Student: The target is a subunit of tubulin prefoldin from Pezizomycotina, with this sequence: MSKAPASSPKQQTLDLSTLSIQNLSAVKKQLDEELEHLTASFQKLRAAQAKFKECVKAIQNGVNPGVEGKTILIPLTQSLYVPGTLEDPGNVLVDVGTGYYVEKTTEKAIAFYNDKIKTVGNNLDDLEKIITQKTQNVKVVEDVLRQKVLQANAATSTS

The starting design is a 63-residue minibinder: GPPSITVDEKGLEVDLSGLSPEDQRAKILRQYLPFDSYKALKKLYKNAGFDTSEAERRFPLNQ

Folding the sequences together gives this model.
């Protein structure tokens, strides 16, 4: 049914050279604000991905089948350790968002975090392309704005 | 070619009646440029599991 795309592309290419200095300045301000927001979102997604990668490493290094029941050193202070055991190294608690934790096997936890790493990675790629395009739009607006200011100054000088 | 910006008008209606051609272009740019950013941010926030309420307030779908 909907496989025949009813795409109605509503793309419009707008000439900037006919815009007033006031209108161009407003457009530039809006683009700058958008870029700031997009860049902040990029950093937020990078931090989330790094956190997920650290979770995978922690599971792989500290919770594997070979450590069940083995004595490990648990730090009480910077200089004092006591012996202890890992009670259930085959299961971990996973933050599934909003502060809720769900018990998962280590294999399911790693799969969960790897899926998140992949999803966030794809989002970072998409966002980077959008930021690049918006940066190019800012350059175009700045160039036109600069030219119009120069033309206005030249016209003032000759009158 | 001439210095230009391409905008995606899909999903946003803008009243252009009574405006000069320049004012029409300016209104389109000011309304549709943030709309592109809104679509991208809403998608990215949803995929990352972030709340989208603030983005929806800042960039409403209907103008």
């Amino acid at each position: 049914m909907s496989k025949a795309p009813a795409s109605s592309p509503k793309q419009q290419t707008l000439d900037l050279s006919t815009l007033s200095i006031q209108n161009l300045s407003a457009v530039k301000k809006q683009l700058d604000e958008e870029l700031e927001h997009l860049t902040a979102s990029f950093q937020k997604l990078r931090a989330a991905q790094a956190k997920f990668k650290e979770c995978v490493k922690a599971i792989q290094n500290g919770v594997n089948p070979g450590v069940e029941g083995k004595t490990i050193l648990i730090p009480l202070t910077q200089s004092l350790y006591v012996p202890g055991t890992l009670e259930d190294p085959g299961n971990v608690l996973v933050d599934v968002g909003t502060g809720y934790y769900v018990e998962k096997t280590t294999e399911k936890a790693i799969a969960f975090y790897n899926d998140k790493i992949k999803t966030v990675g794809n989002n970072l790629d998409d966002l980077e392309k959008i930021i690049t395009q918006k940066t190019q739009n800012v350059k175009v607006v700045e160039d036109v704005l600069r030219q119009k200011v120069l033309q206005a100054n030249a016209a003032t000088s000759t009158s | 070619g001439p210095p230009s910006i391409t905008v995606d008008e899909k999903g946003l209606e803008v009243d252009l009646s009574g405006l000069s051609p320049e004012d029409q272009r300016a209104k389109i740019l000011r309304q549709y440029l943030p709309f592109d950013s809104y679509k991208a941010l809403k998608k990215l926030y949803k995929n990352a599991g972030f709340d989208t309420s603030e983005a929806e307030r800042r960039f409403p779908l209907n103008q």

Tutor: All the structures and binding effects here are computed predictions, not laboratory measurements.

Student: In the first trial, what happens to binding with Ile28→Leu + Ser37→Ala in the binder?

Tutor: It likely drops sharply, so the starting design stays. Originally, binder Ile28 rests against target Leu14, and binder Ser37 hydrogen-bonds to target Glu34. Alanine lacks the hydroxyl for that bond, but the variant cannot be placed reliably on the target, so its contacts cannot tell us which substitution is responsible.

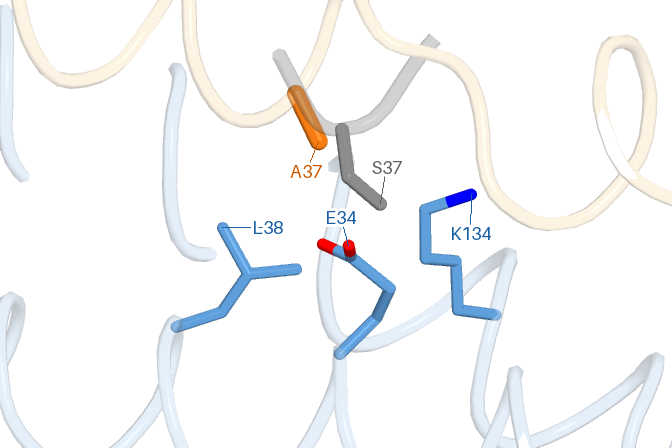
Ser37→Ala is shown near target Glu34, Leu38 and Lys134, with the old side chain gray, the new one orange and the target's residues blue. Only one of the repeated predictions is pictured each time, with dashes for its possible hydrogen bonds; the description keeps to bonds found in a majority of the models.

Student: True or false: Asp36→Gln + Arg58→Leu weakens binding.

Tutor: False, predicted binding is far stronger, and this becomes the best design so far. Binder residue 36 only grazes target Lys134 in either form, and residue 58 keeps leaning on target His37. Elsewhere, binder Ser37 gains a hydrogen bond to target Lys134, and binder Leu41 meets target Ser41. Leucine may suit the histidine ring better than charged arginine does, but neither substitution is tested alone.

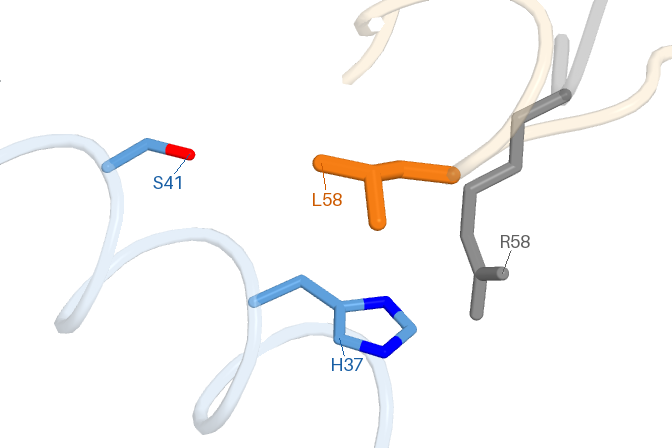
Arg58→Leu is shown beside target His37 and Ser41, with the old binder laid onto the new pose.

Student: Would Lys10→Glu + Leu44→Ala help or hurt the interaction?

Tutor: It is predicted to help, and both are carried forward. Binder position 10 stays at the fringe of target Lys10, where a negative charge may be more welcome. Binder Ala44 keeps leucine's contacts with target Leu45 and Asn123 but loses Leu127. The smaller side chain might let the helix settle, since binder Gln36 and Asn47 gain hydrogen bonds to target Gln133 and Asn123, respectively. Either substitution could account for the gain.

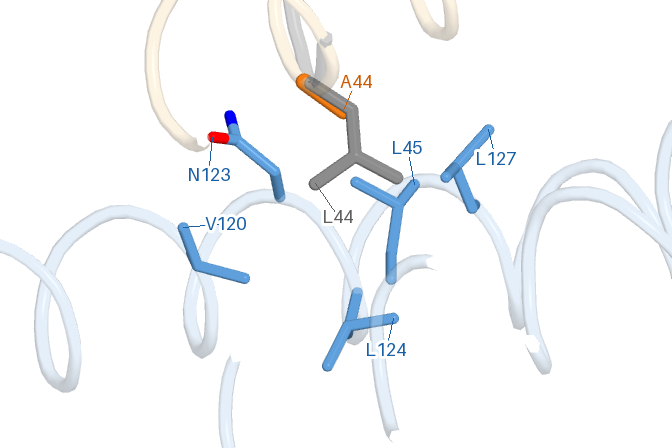
Leu44→Ala is shown among target Leu45, Asn123 and Leu127.

Student: Can Glu13→Arg be regarded as beneficial for engaging the target?

Tutor: No, it is predicted to be detrimental and is dropped. Glu13, in a binder loop, lies just within reach of target Lys10, whereas arginine finds no lasting contact. Putting a positive charge near that lysine may be unfavorable. Binder Ser37 also trades its hydrogen bond with target Glu34 for one with Lys134.

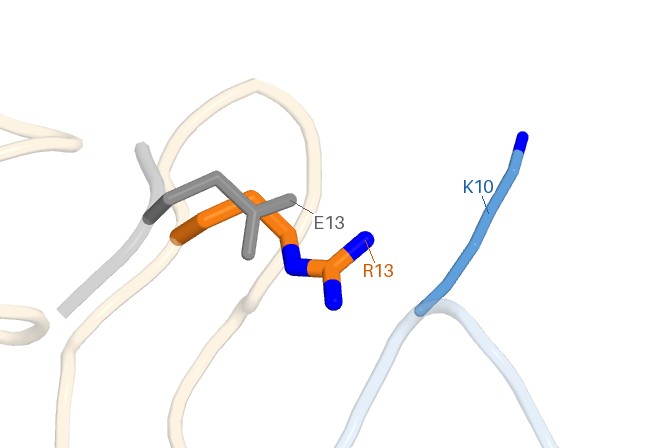
Glu13→Arg is shown near target Lys10.

Student: What happens to binding in the Ser37→Met + Lys46→Asp variant?

Tutor: It likely stays put, so neither is kept. In the binder's first helix, Met37 gives up serine's hydrogen bond to target Glu34 but lies against target Glu34, Leu38 and Lys134, so packing may compensate. Binder Lys46 only brushes target Lys116, leaving little to lose when aspartate makes no stable contact.

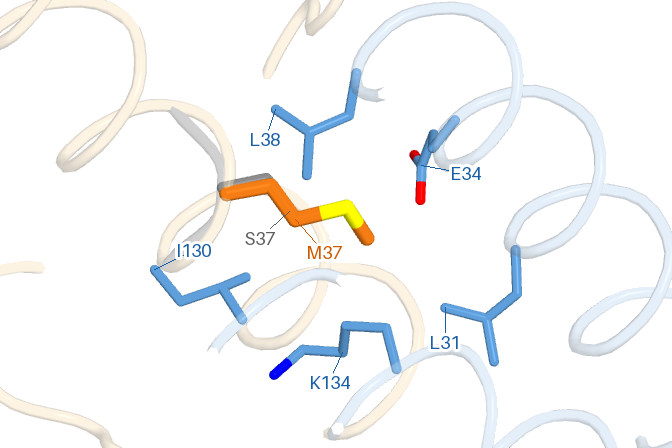
Ser37→Met is shown among target Glu34, Leu38 and Lys134.

Student: True or false: Ile28→Leu alone makes a weaker binder.

Tutor: False; predicted binding barely shifts, and Ile28 stays. Both hydrophobic side chains sit against target Leu14. This points toward Ser37→Ala as the trouble in the first trial, although the surrounding design has since changed. Perhaps binder position 37 needs either serine's hydrogen bonding or methionine's packing, and alanine supplies too little of either.

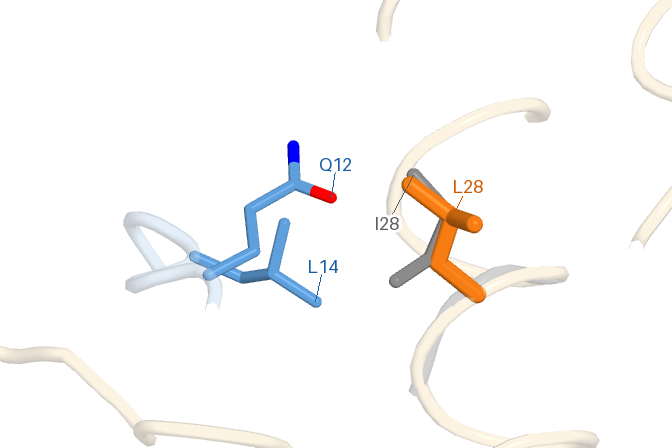
Ile28→Leu is shown beside target Gln12 and Leu14.

Student: Would Glu9→Ile + Ala48→Val help or hurt?

Tutor: Neither, really, according to the prediction, so the best design so far stands. Binder residue 9 keeps its backbone hydrogen bond to target Lys10. Binder Val48 fits more closely than alanine against target Leu45 and Val120 and reaches target Ala48, yet the added hydrophobic contact brings the pair no clear benefit.

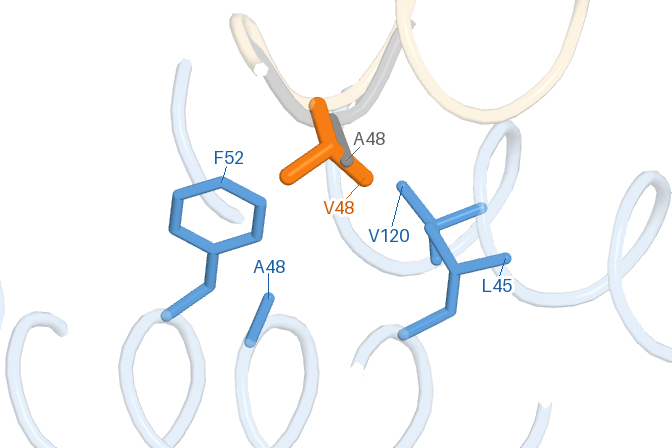
Ala48→Val is shown with target Leu45, Ala48, Phe52 and Val120.

Student: Can Pro34→Ile be considered beneficial?

Tutor: Yes, predicted binding improves, and Ile34 is kept. Binder Pro34 rests against target Gln30 and Glu34, while isoleucine makes a backbone hydrogen bond to that glutamate. Proline has no backbone NH to donate, so restoring one plausibly explains the gain. Binder Glu9 and Asp23 also pick up hydrogen bonds to target Gln12 and Asn23, respectively.

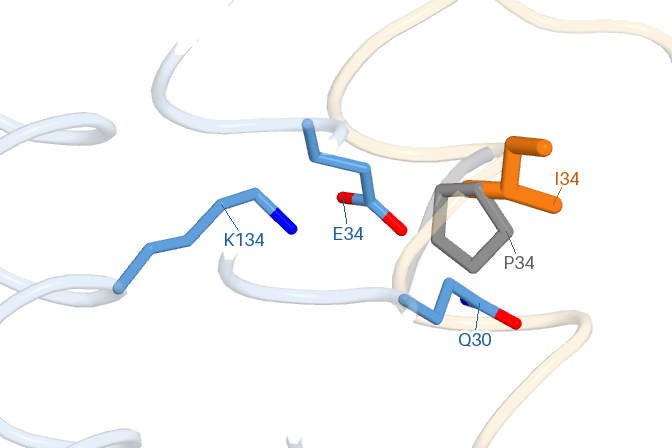
Pro34→Ile is shown near target Gln30, Glu34 and Lys134.

Student: What does Leu16→Asn do to binding?

Tutor: It likely leaves it unchanged, and Leu16 stays. This binder loop position has no persistent contact with the target in either form, which probably explains why a polar replacement matters so little.

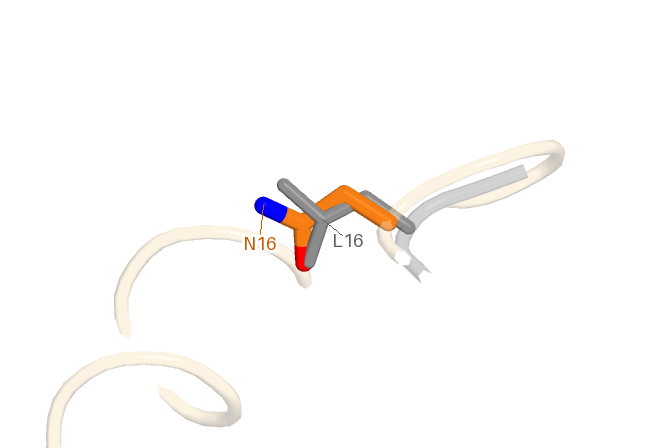
Leu16→Asn is shown with no target residue close enough to draw.

Student: True or false: Leu33→Glu + Ile34→Arg weakens the interaction.

Tutor: True, modelled binding weakens, and both are discarded. Binder Leu33 nestles against target Leu31 and makes a backbone hydrogen bond to target Lys134; glutamate loses both. Binder Arg34 forms a salt bridge with target Glu34, yet the pair still fares worse. A charge replacing a hydrophobic contact is a plausible cause, though the trial does not isolate it.

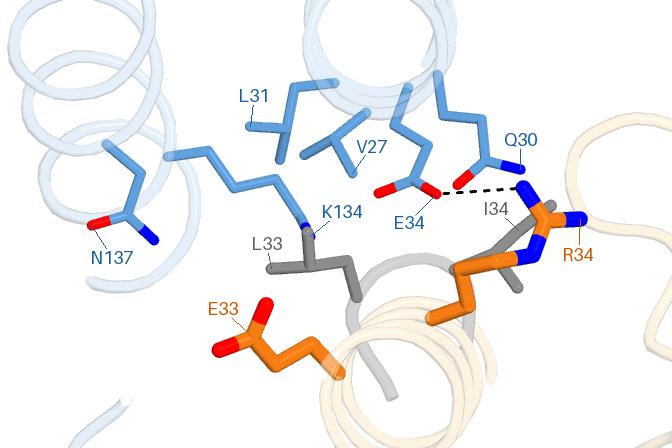
Leu33→Glu + Ile34→Arg is shown with target Leu31, Glu34, Lys134 and Asn137.

Student: Would Arg25→Glu + Gln36→Phe help or hurt?

Tutor: It is predicted to hurt badly, so neither is kept. Binder Glu25 still hydrogen-bonds to target Thr18, but touches target Leu19 where arginine touches Leu14. Binder Phe36 stays against target Ile130 but cannot make glutamine's hydrogen bonds to target Gln133 and Lys134. Those lost bonds, the charge reversal or both may be responsible.

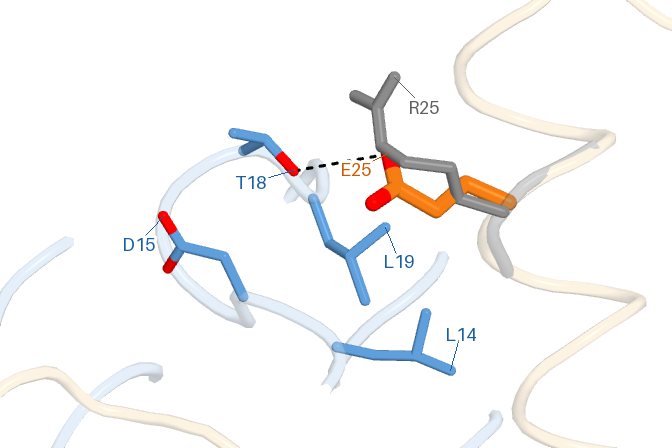
Arg25→Glu is shown near target Leu14, Asp15, Thr18 and Leu19.

Student: Is Glu22→Arg + Phe59→Pro beneficial for engaging the target?

Tutor: No, it is computed to be detrimental, and the best design so far stands. Binder Arg22 remains against target Leu19 and Ser20 but loses glutamate's hydrogen bonds to target Ser20 and Asn23. The ring of binder Phe59 covers target Glu34, His37 and Leu38, whereas proline merely skims target Glu33. Both sites lose interactions, so either could contribute.

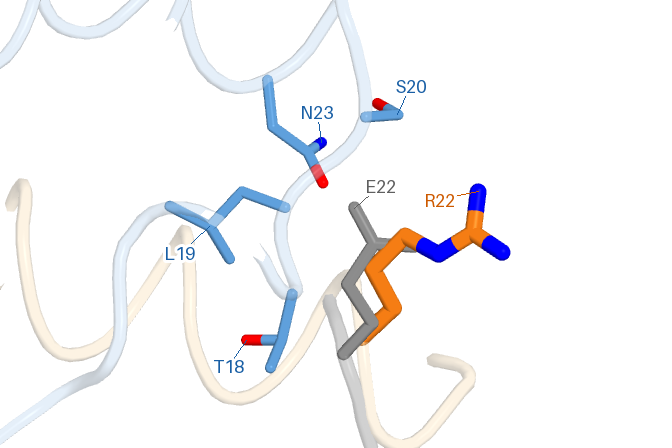
Glu22→Arg is shown beside target Leu19, Ser20 and Asn23.

Student: What happens to binding with Asp8→Gly + Leu29→Lys?

Tutor: It likely falls steeply, and both are dropped. Binder Gly8 loses aspartate's contact with target Gln11. Binder Leu29 touches target Leu14 and Val27, while lysine keeps only Leu14. The binder also shifts, and its Pro3 and Ile5 lose their backbone pairing with target Leu16 and Leu14. Flexible glycine may loosen the binder's strand, and charged lysine may fit poorly on the hydrophobic patch.

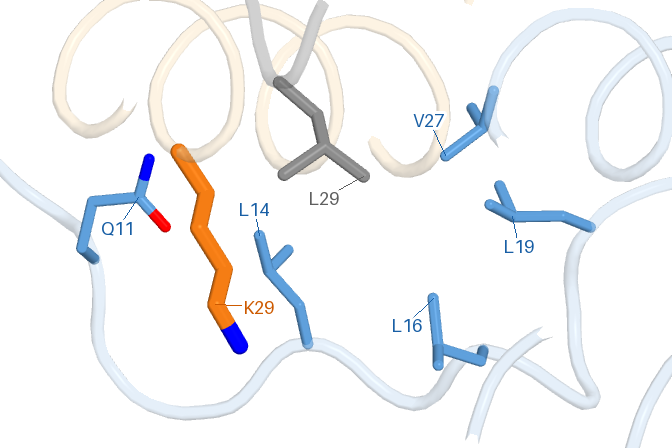
Leu29→Lys is shown among target Leu14, Leu16, Leu19 and Val27.

Student: True or false: Glu9→His + Arg25→Ile gives a weaker binder.

Tutor: False; computed binding hardly moves, and neither is adopted. Binder His9 keeps the backbone bond to target Lys10 and swaps a hydrogen bond with target Gln12 for one with the backbone of target Pro9. Binder Ile25 leaves target Leu14 and Thr18 for Leu19. Arginine thus seems dispensable, so the earlier loss with Arg25→Glu + Gln36→Phe more likely reflects the negative charge or the phenylalanine.

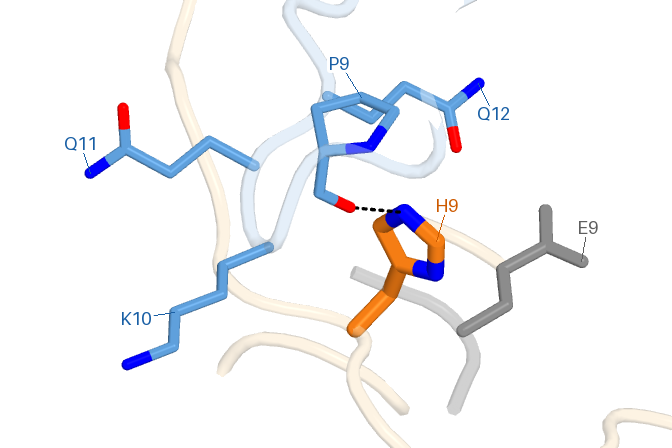
Glu9→His is shown with target Pro9, Lys10, Gln11 and Gln12.

Student: Would Glu9→Pro help or hurt?

Tutor: Neither, by the prediction, so Glu9 stays. Proline sits against target Pro9 and Lys10 but loses the hydrogen bonds to target Lys10 and Gln12. Those bonds, just past the end of the binder's strand, may contribute little, or the new packing may offset them.

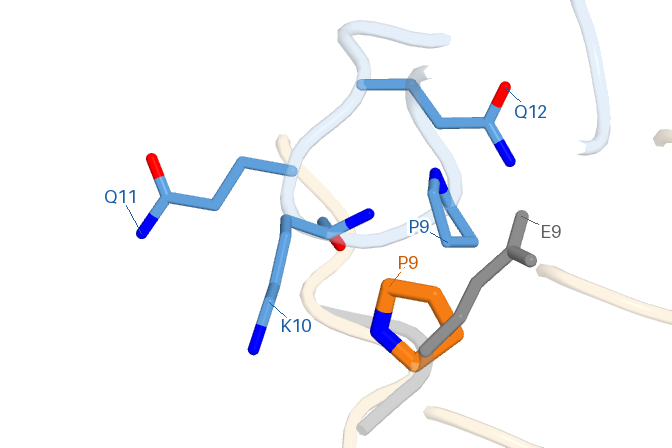
Glu9→Pro is shown beside target Pro9, Lys10 and Gln12.

Student: Can Ala26→Gln + Tyr45→His be regarded as beneficial?

Tutor: No, it is predicted to be inconsequential and is not kept. Binder Gln26 retains alanine's contact with target Asn23, hydrogen-bonds to its backbone and reaches target Val27. Binder His45 stays against target Leu45 but loses tyrosine's hydrogen bond and packing with target Ser41. A gain and a loss may cancel, or both may be small.

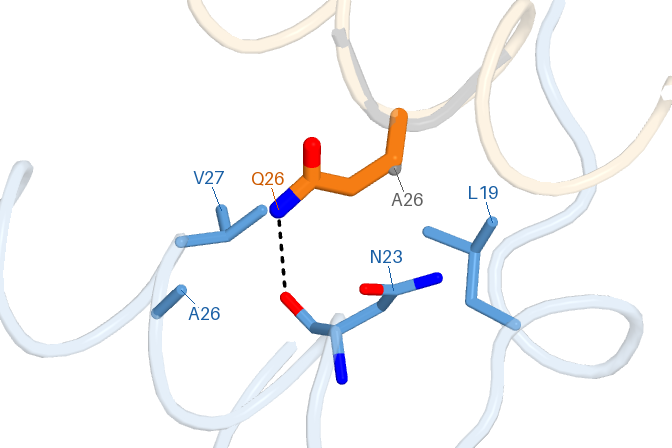
Ala26→Gln is shown near target Asn23, Ala26 and Val27.

Student: What happens to binding in the Glu9→Leu variant?

Tutor: It likely holds steady, and Glu9 again stays. Leucine preserves the backbone bond and packing with target Lys10 while giving up the hydrogen bond to target Gln12. Together with isoleucine, histidine and proline, it suggests that this binder position asks little of its side chain.

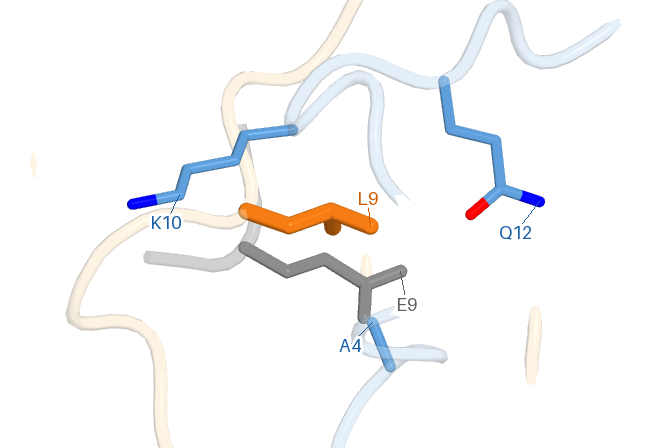
Glu9→Leu is shown with target Ala4, Lys10 and Gln12.

Student: True or false: Pro2→Glu + Ile34→Val weakens binding.

Tutor: False; expected binding is about the same, and neither is carried forward. Binder residue 2 has no settled target contact either way. Binder Val34 makes the same backbone hydrogen bond to target Glu34 as isoleucine, which fits the idea that the backbone NH matters more than the choice between these side chains.

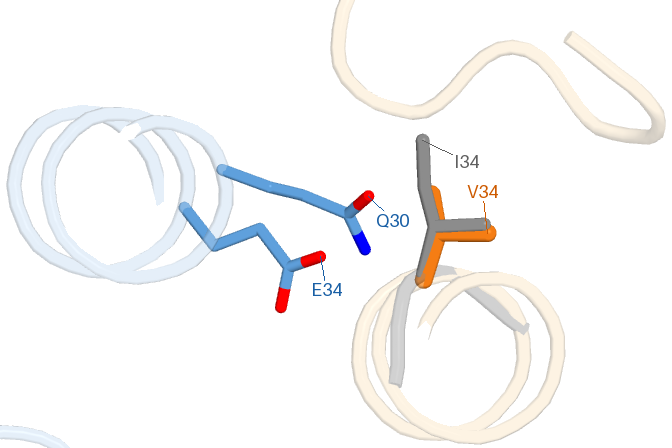
Ile34→Val is shown beside target Gln30 and Glu34.

Student: Which design is best overall?

Tutor: The one carrying Lys10→Glu + Pro34→Ile + Asp36→Gln + Leu44→Ala + Arg58→Leu. Its predicted binding is far better than the starting design's, and its interface is modelled with confidence. Its sequence is: GPPSITVDEEGLEVDLSGLSPEDQRAKILRQYLIFQSYKALKKAYKNAGFDTSEAERLFPLNQ

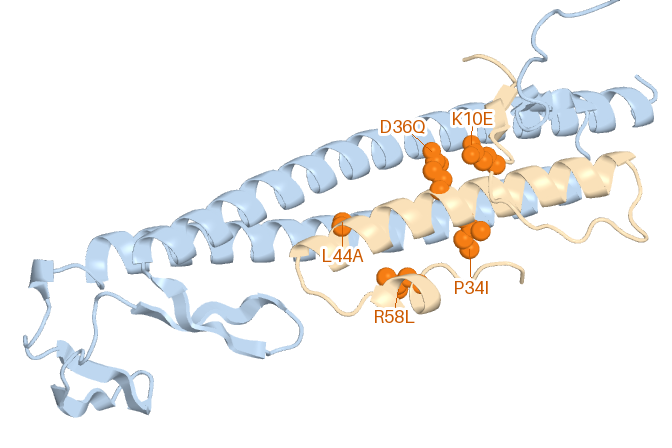
The whole final complex is shown with the target pale blue, the binder pale orange and the side chains that differ from the start as orange spheres.

Student: So what does this target want from a binder?

Tutor: The predictions favor a strand pairing with the target's strand and a helix lying along its helices. Binder Pro3, Ile5 and Val7 make backbone bonds to target Leu16, Leu14 and Gln12. Hydrophobic binder Leu29 and Leu33 cover target Leu14, Val27 and Leu31, while binder Leu58 and Phe59 meet target His37.

Polar partners are favored alongside these: binder Glu22 for target Ser20 and Asn23, binder Gln36 for target Gln133 and Lys134, and binder Ser37 for target Glu34, though methionine appears tolerated there. Binder position 34 suits isoleucine or valine, each with a backbone NH. A small residue at 44 and an acidic one at 10 are favored as a pair, while binder positions 2, 9 and 16 look permissive.

The predictions argue against arginine at binder position 13. On the less certain evidence of paired substitutions, they also disfavor charges at 29 or 33, glycine at 8, charge reversals at 22 or 25, phenylalanine at 36, alanine at 37 and proline at 59.